Designing an antibody Fv against a plant Costars family protein

The target was a Costars family protein from the flowering plants (Mesangiospermae), possibly a single domain of it. The site combined a helical surface rich in basic residues with a loop carrying acidic and hydrophobic ones. All structures and binding effects described here were computed, and none was measured.

Target sequence: MNVEEEVGKLKEEIQRLGQQQPDGSYKVKFGVLFNDDRCANIFEALVGTLRAAKKRKFVTYDGELLLQGVHDNVEITLLPPVVAAA

Starting Fv: VH: EVQLQESGAELMKPGASVKISCKATGYTFILYYTEWIKQRPGHSLEWIGEIFVKLNDIYYNEKVKGKVTFTADASSNTAYMQLSSLTSEDSAVYYCARNSPDGLYWGQGTTLTVSS VL: DIELTQSPATLSVTPGDSVSLSCRASQSISSYLHWYQQKSHESPRLLIKYASESVSGIPSRFSGSGSGTDFTLSINSVETEDFGVYFCQQADSLLLTFGGGTKLDIK

In silico complex, binder last:
């Protein structure tokens, strides 16, 4: 699976599990993503996928490689869909 | 046991290219970022960049753009870093490291000496 | 880039002394800081993760504290095997950055 395909799936799962904000972004806690059965089947290395998405500015969150149990309450923000947020 | 075994020391001439290998054992290589780090005496450690093999996610420090190329062979659990157009400023110890939420686990280092 | 400033650059001590090594970040990194030990002719070894969390196989005389911008590595009763260089590394954001190191020497 290439990074673009995996990030696309990550966007879908954040939208499914998260809360939409007034600005069109979505917010979800890391622990919610990590502990979801569907996400566990989709993402063999969720923490790495989150980092790849952050590098590409699709998501933002505090930290880089998040540790299950310790960072479960870190909030992942899926940024709003815009034409290439320049 | 996590282990990263790097290739041996290199003595190179200016203008040449070199390829350093990093063989991973004791973990699922393609599921972790492999970092590359340069250590020169009298300088801070410098992050060169990283590769995440499962997604083919490669990121270079902009300071080394055009100098380095990362590749990997998933079947042999080996990461590679190629340095091109070598100068004396490239003389250093180069580490590969597995990155995870629990920090870096380092290879033994590869000493590169570039001299005319 | 997040700069990490370590002090002192060199610390000369006698075995049995207790010491503290400082790492200061140019901006808040919460608790996303790791400490490494590098002995002569060896690669770095992880000592403390996330500012204060213990690492399996590391002697309990090593401890870490701090959050935000100011971090401390403490060594209670230094042993001869502890001499070497100590680096901090931030894990808060790209790029990965390291402190300049503190050399712990025999007095």
């Amino acid at each position: 699976m290439n990074v673009e395909e995996e990030v696309g799936k990550l966007k879908e799962e954040i939208q499914r599990l998260g809360q939409q904000q007034p600005d069109g972004s979505y917010k979800v806690k890391f622990g919610v993503l990590f502990n979801d059965d569907r996400c566990a089947n989709i993402f063999e290395a969720l923490v790495g996928t989150l980092r790849a998405a952050k590098k590409r500015k699709f998501v933002t969150y505090d930290g880089e490689l998040l540790l299950q149990g310790v960072h479960d309450n870190v909030e992942i923000t899926l940024l709003p869909p815009v034409v290439a947020a320049a | 046991e996590v282990q990263l075994q790097e290739s041996g020391a290199e003595l190179m001439k200016p203008g040449a290219s070199v390829k350093i290998s990093c063989k991973a054992t004791g973990y699922t290589f393609i599921l972790y970022y492999t970092e590359w780090i340069k250590q020169r005496p009298g300088h801070s450690l410098e992050w060169i960049g990283e590769i995440f093999v499962k997604l083919n996610d490669i990121y270079y420090n902009e300071k080394v753009k055009g100098k380095v190329t990362f590749t990997a062979d998933a079947s042999s659990n080996t990461a590679y870093m190629q340095l091109s157009s070598l100068t004396s400023e490239d003389s250093a110890v180069y580490y590969c490291a597995r990155n995870s939420p629990d920090g870096l686990y380092w290879g033994q280092g590869t000493t590169l000496t570039v001299s005319s | 880039d997040i700069e990490l400033t370590q002090s002192p650059a060199t610390l000369s001590v006698t075995p049995g002394d207790s010491v503290s090594l400082s790492c200061r970040a140019s901006q808040s990194i919460s608790s996303y800081l790791h400490w490494y030990q590098q002995k002569s002719h060896e690669s770095p070894r992880l000592l403390i993760k996330y500012a204060s969390e213990s690492v399996s196989g590391i002697p309990s005389r090593f401890s870490g504290s701090g959050s935000g911008t100011d971090f401390t590595l403490s060594i209670n009763s230094v042993e001869t095997e502890d001499f070497g260089v100590y680096f901090c590394q931030q894990a808060d954001s790209l790029l990965l950055t390291f402190g300049g190191g503190t050399k712990l020497d025999i007095k």

Numbering is sequential along each chain. At the start, heavy Glu35, Glu50 and Asp57 formed salt bridges with the target's basic group of Arg51, Lys55 and Arg56. Heavy CDR-H3 and the light chain met the target loop from Asp62 to His71. Each variant was built on the best design so far, called the working design, and compared with it.

1. Light Leu94 to Pro was computed to be strongly favorable. In CDR-L3, the leucine had rested against target Lys55 and made a backbone hydrogen bond to Glu64. Proline made a backbone hydrogen bond to target Arg51 instead, and lay against Arg51, Lys54 and Lys55. New hydrogen bonds also joined heavy Leu55 to target Val3 and light Ala91 to target Glu64, although heavy Tyr33 lost touch with target Leu65. Proline's ring restricts the backbone and may have held the loop in a shape suited to the basic helix. This variant became the working design.

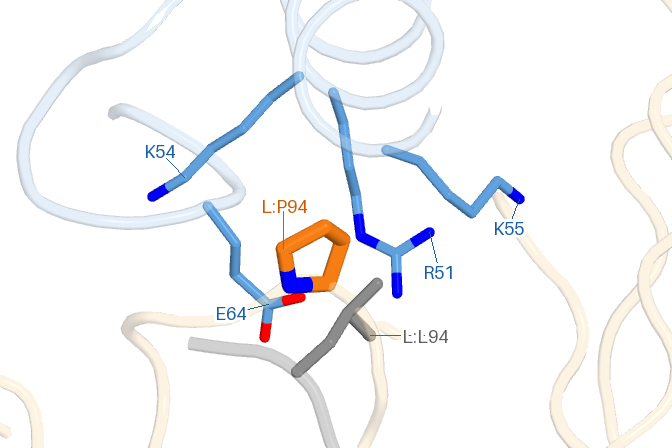
Light Leu94 to Pro, with the old side chain in gray, the new one in orange, and target Arg51, Lys54, Lys55 and Glu64 in blue. Only one of the repeated predictions is pictured each time, with dashes for its possible hydrogen bonds; the discussion ignores those that don't recur across predictions.

2. With heavy Pro101 to Val, light Asp92 to His and light Pro94 to Leu, computed binding went down sharply. Valine kept target Leu65 and Leu67 but lost Leu66. Histidine formed a hydrogen bond to target Asp62, giving up the aspartate's bonds to Lys54 and Gly63. Leucine retained only target Lys55. All three positions lost something, so this variant could not show which mattered most. It was set aside.

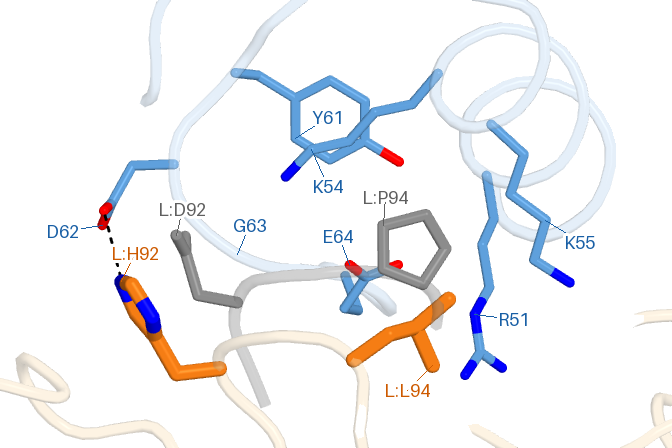
Light Asp92 to His and Pro94 to Leu, with target Arg51, Lys54, Lys55 and Tyr61 through Glu64.

3. Heavy Asp102 to Asn was expected to enhance affinity. The aspartate, in CDR-H3, had no lasting contact with the target, and asparagine only grazed target Leu67. So faint a contact explains little, but a neutral amide may be easier than a charged carboxylate to place beside a hydrophobic patch. The substitution was carried forward.

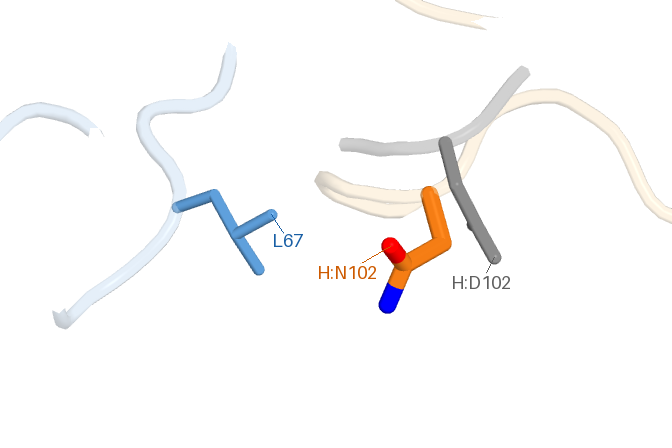
Heavy Asp102 to Asn beside target Leu67.

4. Heavy Ile30 to Thr left computed binding essentially unchanged. Neither side chain engaged the target from this CDR-H1 position, which probably explains why a smaller, more polar residue made little difference. The working design kept isoleucine.

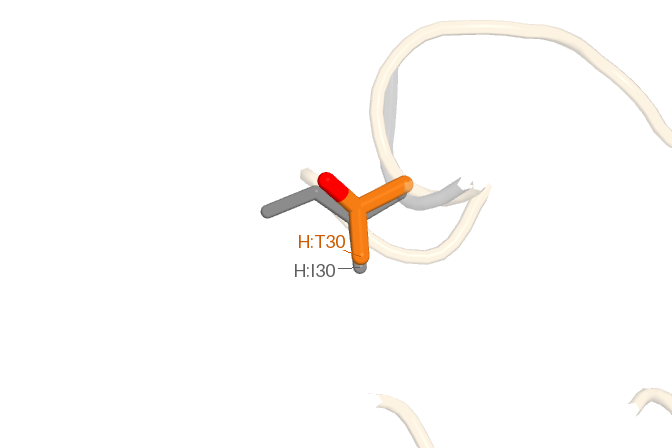
Heavy Ile30 to Thr, with no target residue near enough to be drawn.

5. The variant with heavy Phe52 to Leu ranked lower. Both CDR-H2 side chains lay against target Gly48, so the contacts alone did not account for the drop. Glycine leaves an exposed stretch of helix backbone, which a flat aromatic ring may cover better than a branched chain. Phenylalanine stayed.

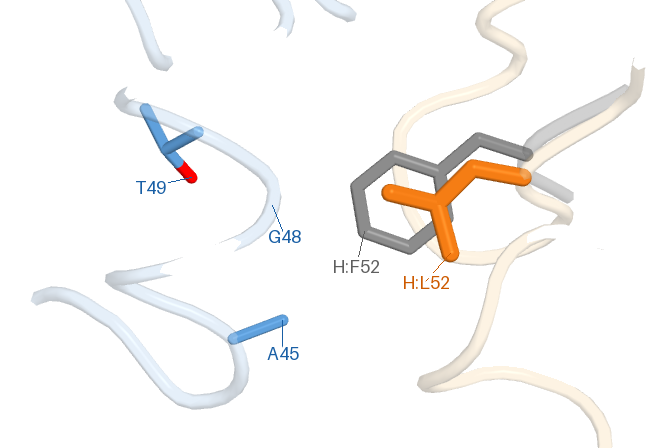
Heavy Phe52 to Leu near target Ala45, Gly48 and Thr49.

6. Light Asp92 to Leu was computed to be unfavorable. The aspartate had formed a salt bridge with target Lys54 while sitting close to the like charge of target Asp62. Leucine leaned against Asp62 and still had backbone hydrogen bonds to Lys54 and Gly63, but it could not form the salt bridge. A polar partner in this charged spot was apparently worth more than relief from repulsion, and aspartate was retained.

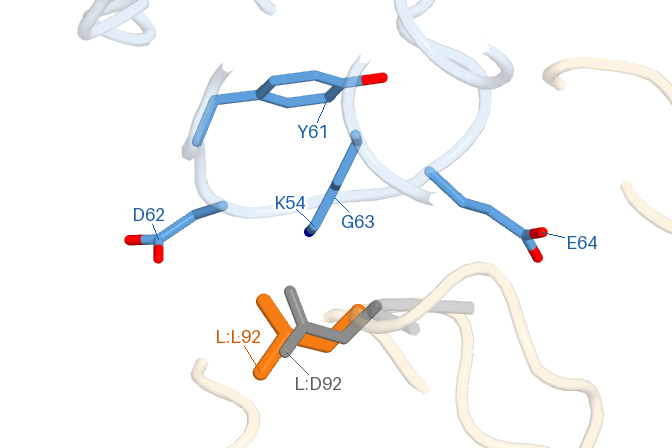
Light Asp92 to Leu among target Lys54 and Tyr61 through Glu64.

7. Heavy Pro101 to Val, now alone, was expected to reduce affinity. Proline had touched target Leu65, Leu66 and Leu67, whereas valine missed Leu66. Light Tyr32 picked up that leucine and light Asp92 gained a backbone hydrogen bond with target Glu64, but these did not compensate. The compact ring probably both fitted the leucine patch and steadied CDR-H3. Proline remained.

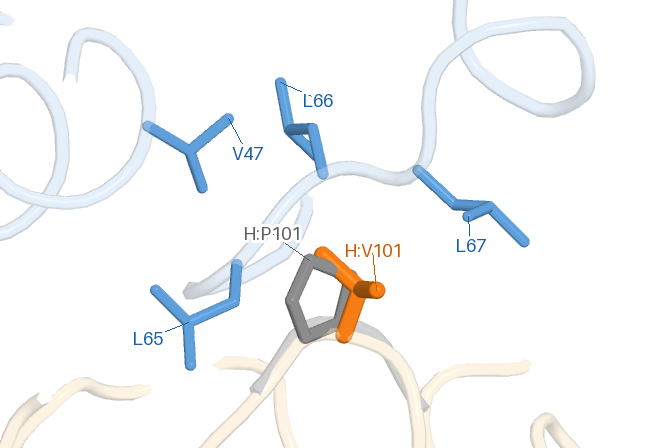
Heavy Pro101 to Val against target Val47, Leu65, Leu66 and Leu67.

8. Combining heavy Asp57 to Gln, heavy Pro101 to Leu and light Ala91 to Tyr ranked far lower. The original residues had supplied, respectively, salt bridges to target Lys55 and Arg56, contact with the leucine patch, and a backbone hydrogen bond to target Glu64. The variant could not be placed reliably on the target, so its contacts were unknown. Lost charge and added bulk were both plausible causes, and no substitution could be singled out. None was kept.

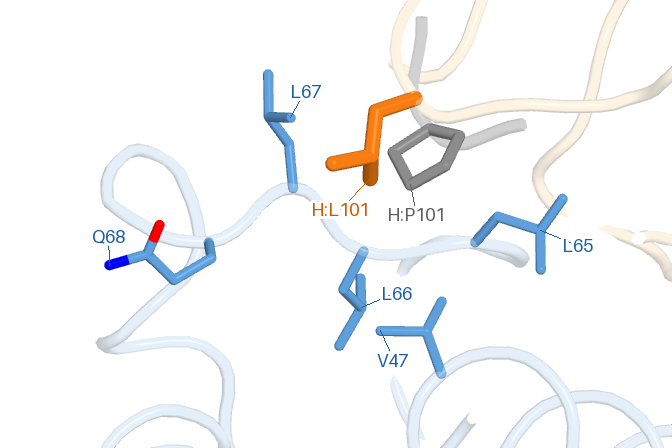
Heavy Pro101 to Leu, with the variant overlaid on the earlier design's pose, near target Val47 and Leu65 through Gln68.

9. Computed binding went down with heavy Ser100 to Tyr. Serine had only brushed target Leu65, and the much larger tyrosine did no more. Heavy Asn99 and light Asp92 gained hydrogen bonds with target Glu64, so the contacts did not explain the decline. The ring may have crowded CDR-H3 without finding a pocket. The working design was unchanged.

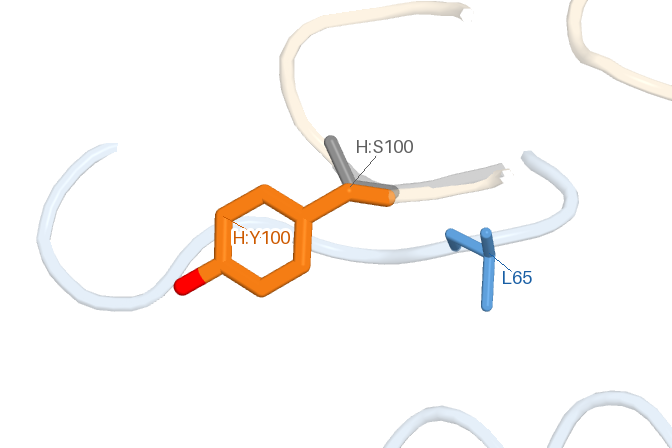
Heavy Ser100 to Tyr next to target Leu65.

10. Light Leu95 to Arg was expected to reduce affinity greatly. Neither residue made a persistent target contact, leaving the cause uncertain. This part of CDR-L3 commonly lies where the heavy and light domains meet, and arginine may have disturbed their fit or brought positive charge too near the target's basic helix. Leucine was kept.

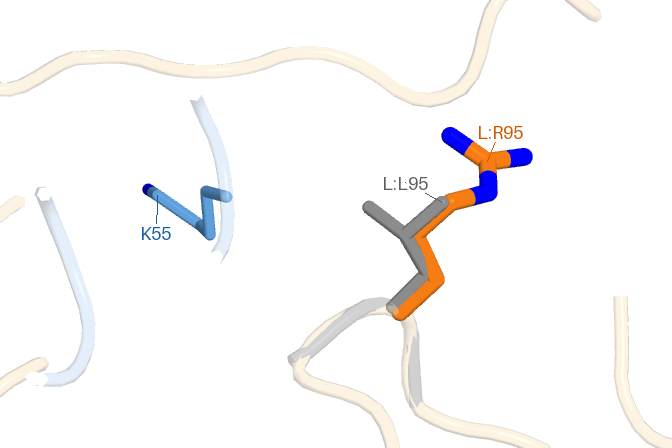
Light Leu95 to Arg, shown with target Lys55.

11. Heavy Leu55 to Ile ranked about level with the working design. Both CDR-H2 residues nestled against target Val3 and Glu6 and shared a backbone hydrogen bond with Val3. The position seemed to accept either branching pattern in a hydrophobic side chain of this size. Leucine stayed in place.

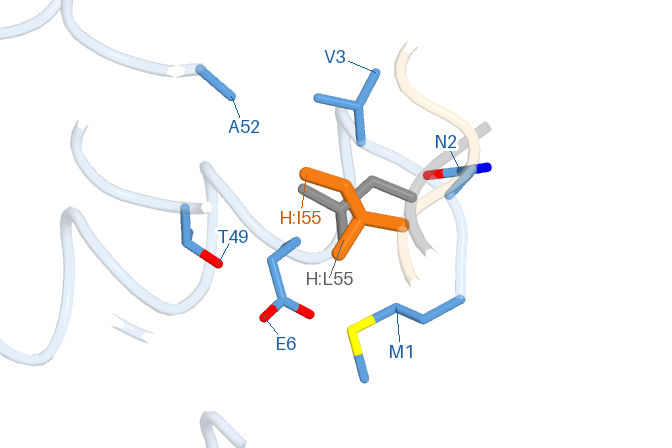
Heavy Leu55 to Ile near target Met1, Asn2, Val3, Glu6, Thr49 and Ala52.

12. Heavy Lys54 to Leu was computed to be unfavorable. Lysine had formed a salt bridge with target Glu44, which leucine traded for nonpolar contact with Met1 and Glu44. Heavy Asn99 and light Asp92 again gained hydrogen bonds with target Glu64, without rescuing the variant. The charge pair was probably the more valuable interaction, and lysine was retained.

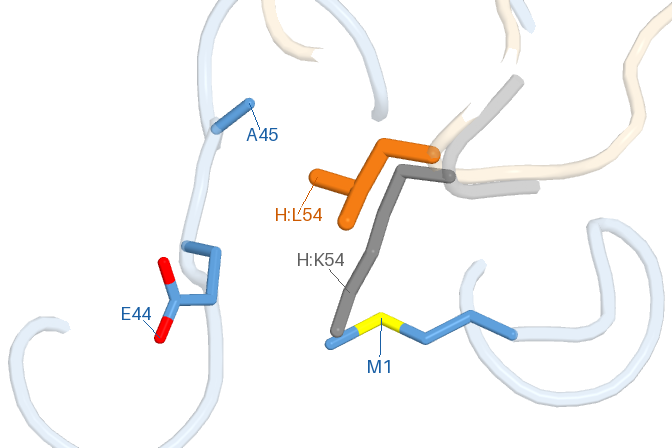
Heavy Lys54 to Leu with target Met1, Glu44 and Ala45.

13. Together, heavy Ile30 to Thr, heavy Tyr59 to Trp and light Glu53 to Leu were expected to enhance affinity. Tyrosine had covered target Lys55, and the broader tryptophan reached Arg56 as well, a sensible match because aromatic rings interact well with long cationic side chains. In CDR-L2, leucine settled against target Val70, which glutamate had hardly reached, and light Tyr50 gained contact with target Leu67. Thr30 remained clear of the target and had been neutral alone. The gain therefore probably came from one or both of the other substitutions. All three entered the working design.

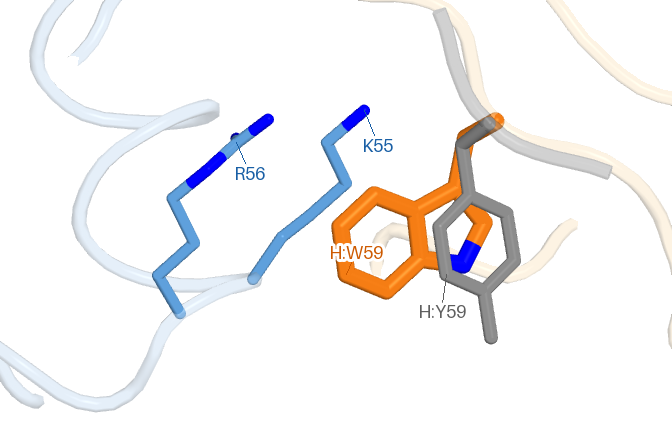
Heavy Tyr59 to Trp beside target Lys55 and Arg56.

14. Light Tyr32 to Phe, light Asp92 to Leu and light Pro94 to Leu jointly ranked lower. In CDR-L1, phenylalanine kept the contacts with target Asp62, Gly63 and His71 but lacked the hydroxyl that had bonded to the Asp62 backbone. Leu92 put a nonpolar group against Asp62, and Leu94 lost target Arg51 and Lys54. Heavy Leu55 and Asp57 also lost interactions with target Val3, while heavy Tyr33 regained target Leu65. The hydroxyl's own worth could not be separated out, and the variant was dropped.

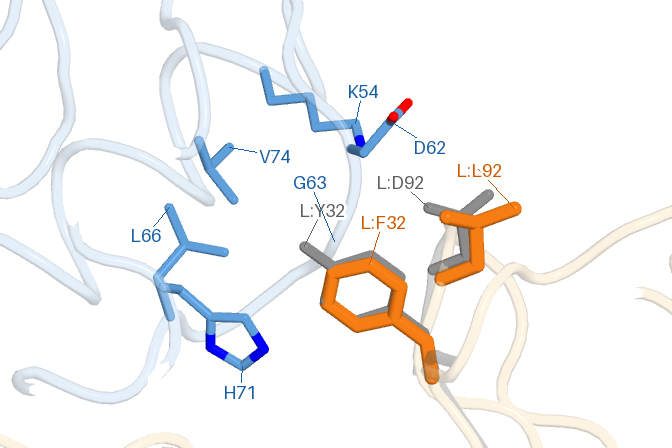
Light Tyr32 to Phe and Asp92 to Leu, with target Lys54, Asp62, Gly63, Leu66, His71 and Val74.

15. With light Pro94 to Leu alone, computed binding went down. Leucine returned to target Lys55 and Glu64, abandoning Arg51 and Lys54. Heavy Tyr33 recovered target Leu65, but heavy Leu55 lost its hydrogen bond with target Val3, heavy Asp57 lost Val3 too, and heavy Trp59 lost target Arg56. This largely mirrored the first variant and suggested that proline helped seat the whole Fv. Proline was kept.

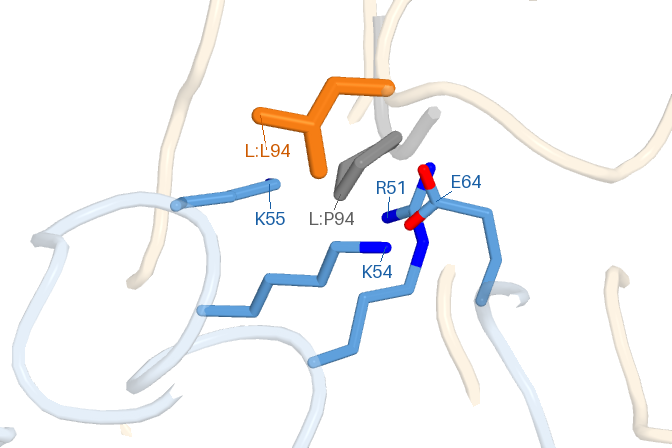
Light Pro94 to Leu with target Arg51, Lys54, Lys55 and Glu64.

The best design overall was variant 13, which ranked far higher than the start and had a confidently predicted interface. It carried heavy Thr30, Trp59 and Asn102 and light Leu53 and Pro94.

Final Fv: VH: EVQLQESGAELMKPGASVKISCKATGYTFTLYYTEWIKQRPGHSLEWIGEIFVKLNDIWYNEKVKGKVTFTADASSNTAYMQLSSLTSEDSAVYYCARNSPNGLYWGQGTTLTVSS VL: DIELTQSPATLSVTPGDSVSLSCRASQSISSYLHWYQQKSHESPRLLIKYASLSVSGIPSRFSGSGSGTDFTLSINSVETEDFGVYFCQQADSPLLTFGGGTKLDIK

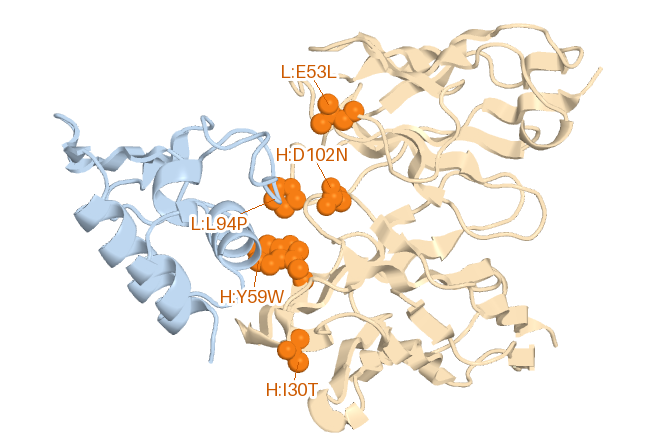
The final complex, with the target in pale blue, the binder in pale orange, and side chains that differ from the start as orange spheres.

For this target, the predictions favored meeting the basic helix with acids and rings. Heavy Glu35, Glu50 and Asp57 paired with target Arg51, Lys55 and Arg56, although none was tested alone. Light Pro94 was the best-supported gain, and heavy Trp59 was a plausible one. Further along the helical surface, target Gly48 suited aromatic heavy Phe52, target Glu44 suited positive heavy Lys54, and target Val3 accepted leucine or isoleucine at heavy 55.

At the target loop, the predictions favored compact heavy Pro101 and neutral heavy Asn102 by the leucine patch, and possibly hydrophobic light Leu53 against target Val70. Light Tyr32 and Tyr50 supplied hydrogen bonds to the loop's backbone. Aspartate was preferred to leucine at light 92, though its salt bridge was absent from the final model. The changes to avoid were replacing either proline, swapping heavy Phe52, heavy Lys54 or light Asp92 for leucine, adding a bulky ring at heavy 100, and placing arginine at light 95.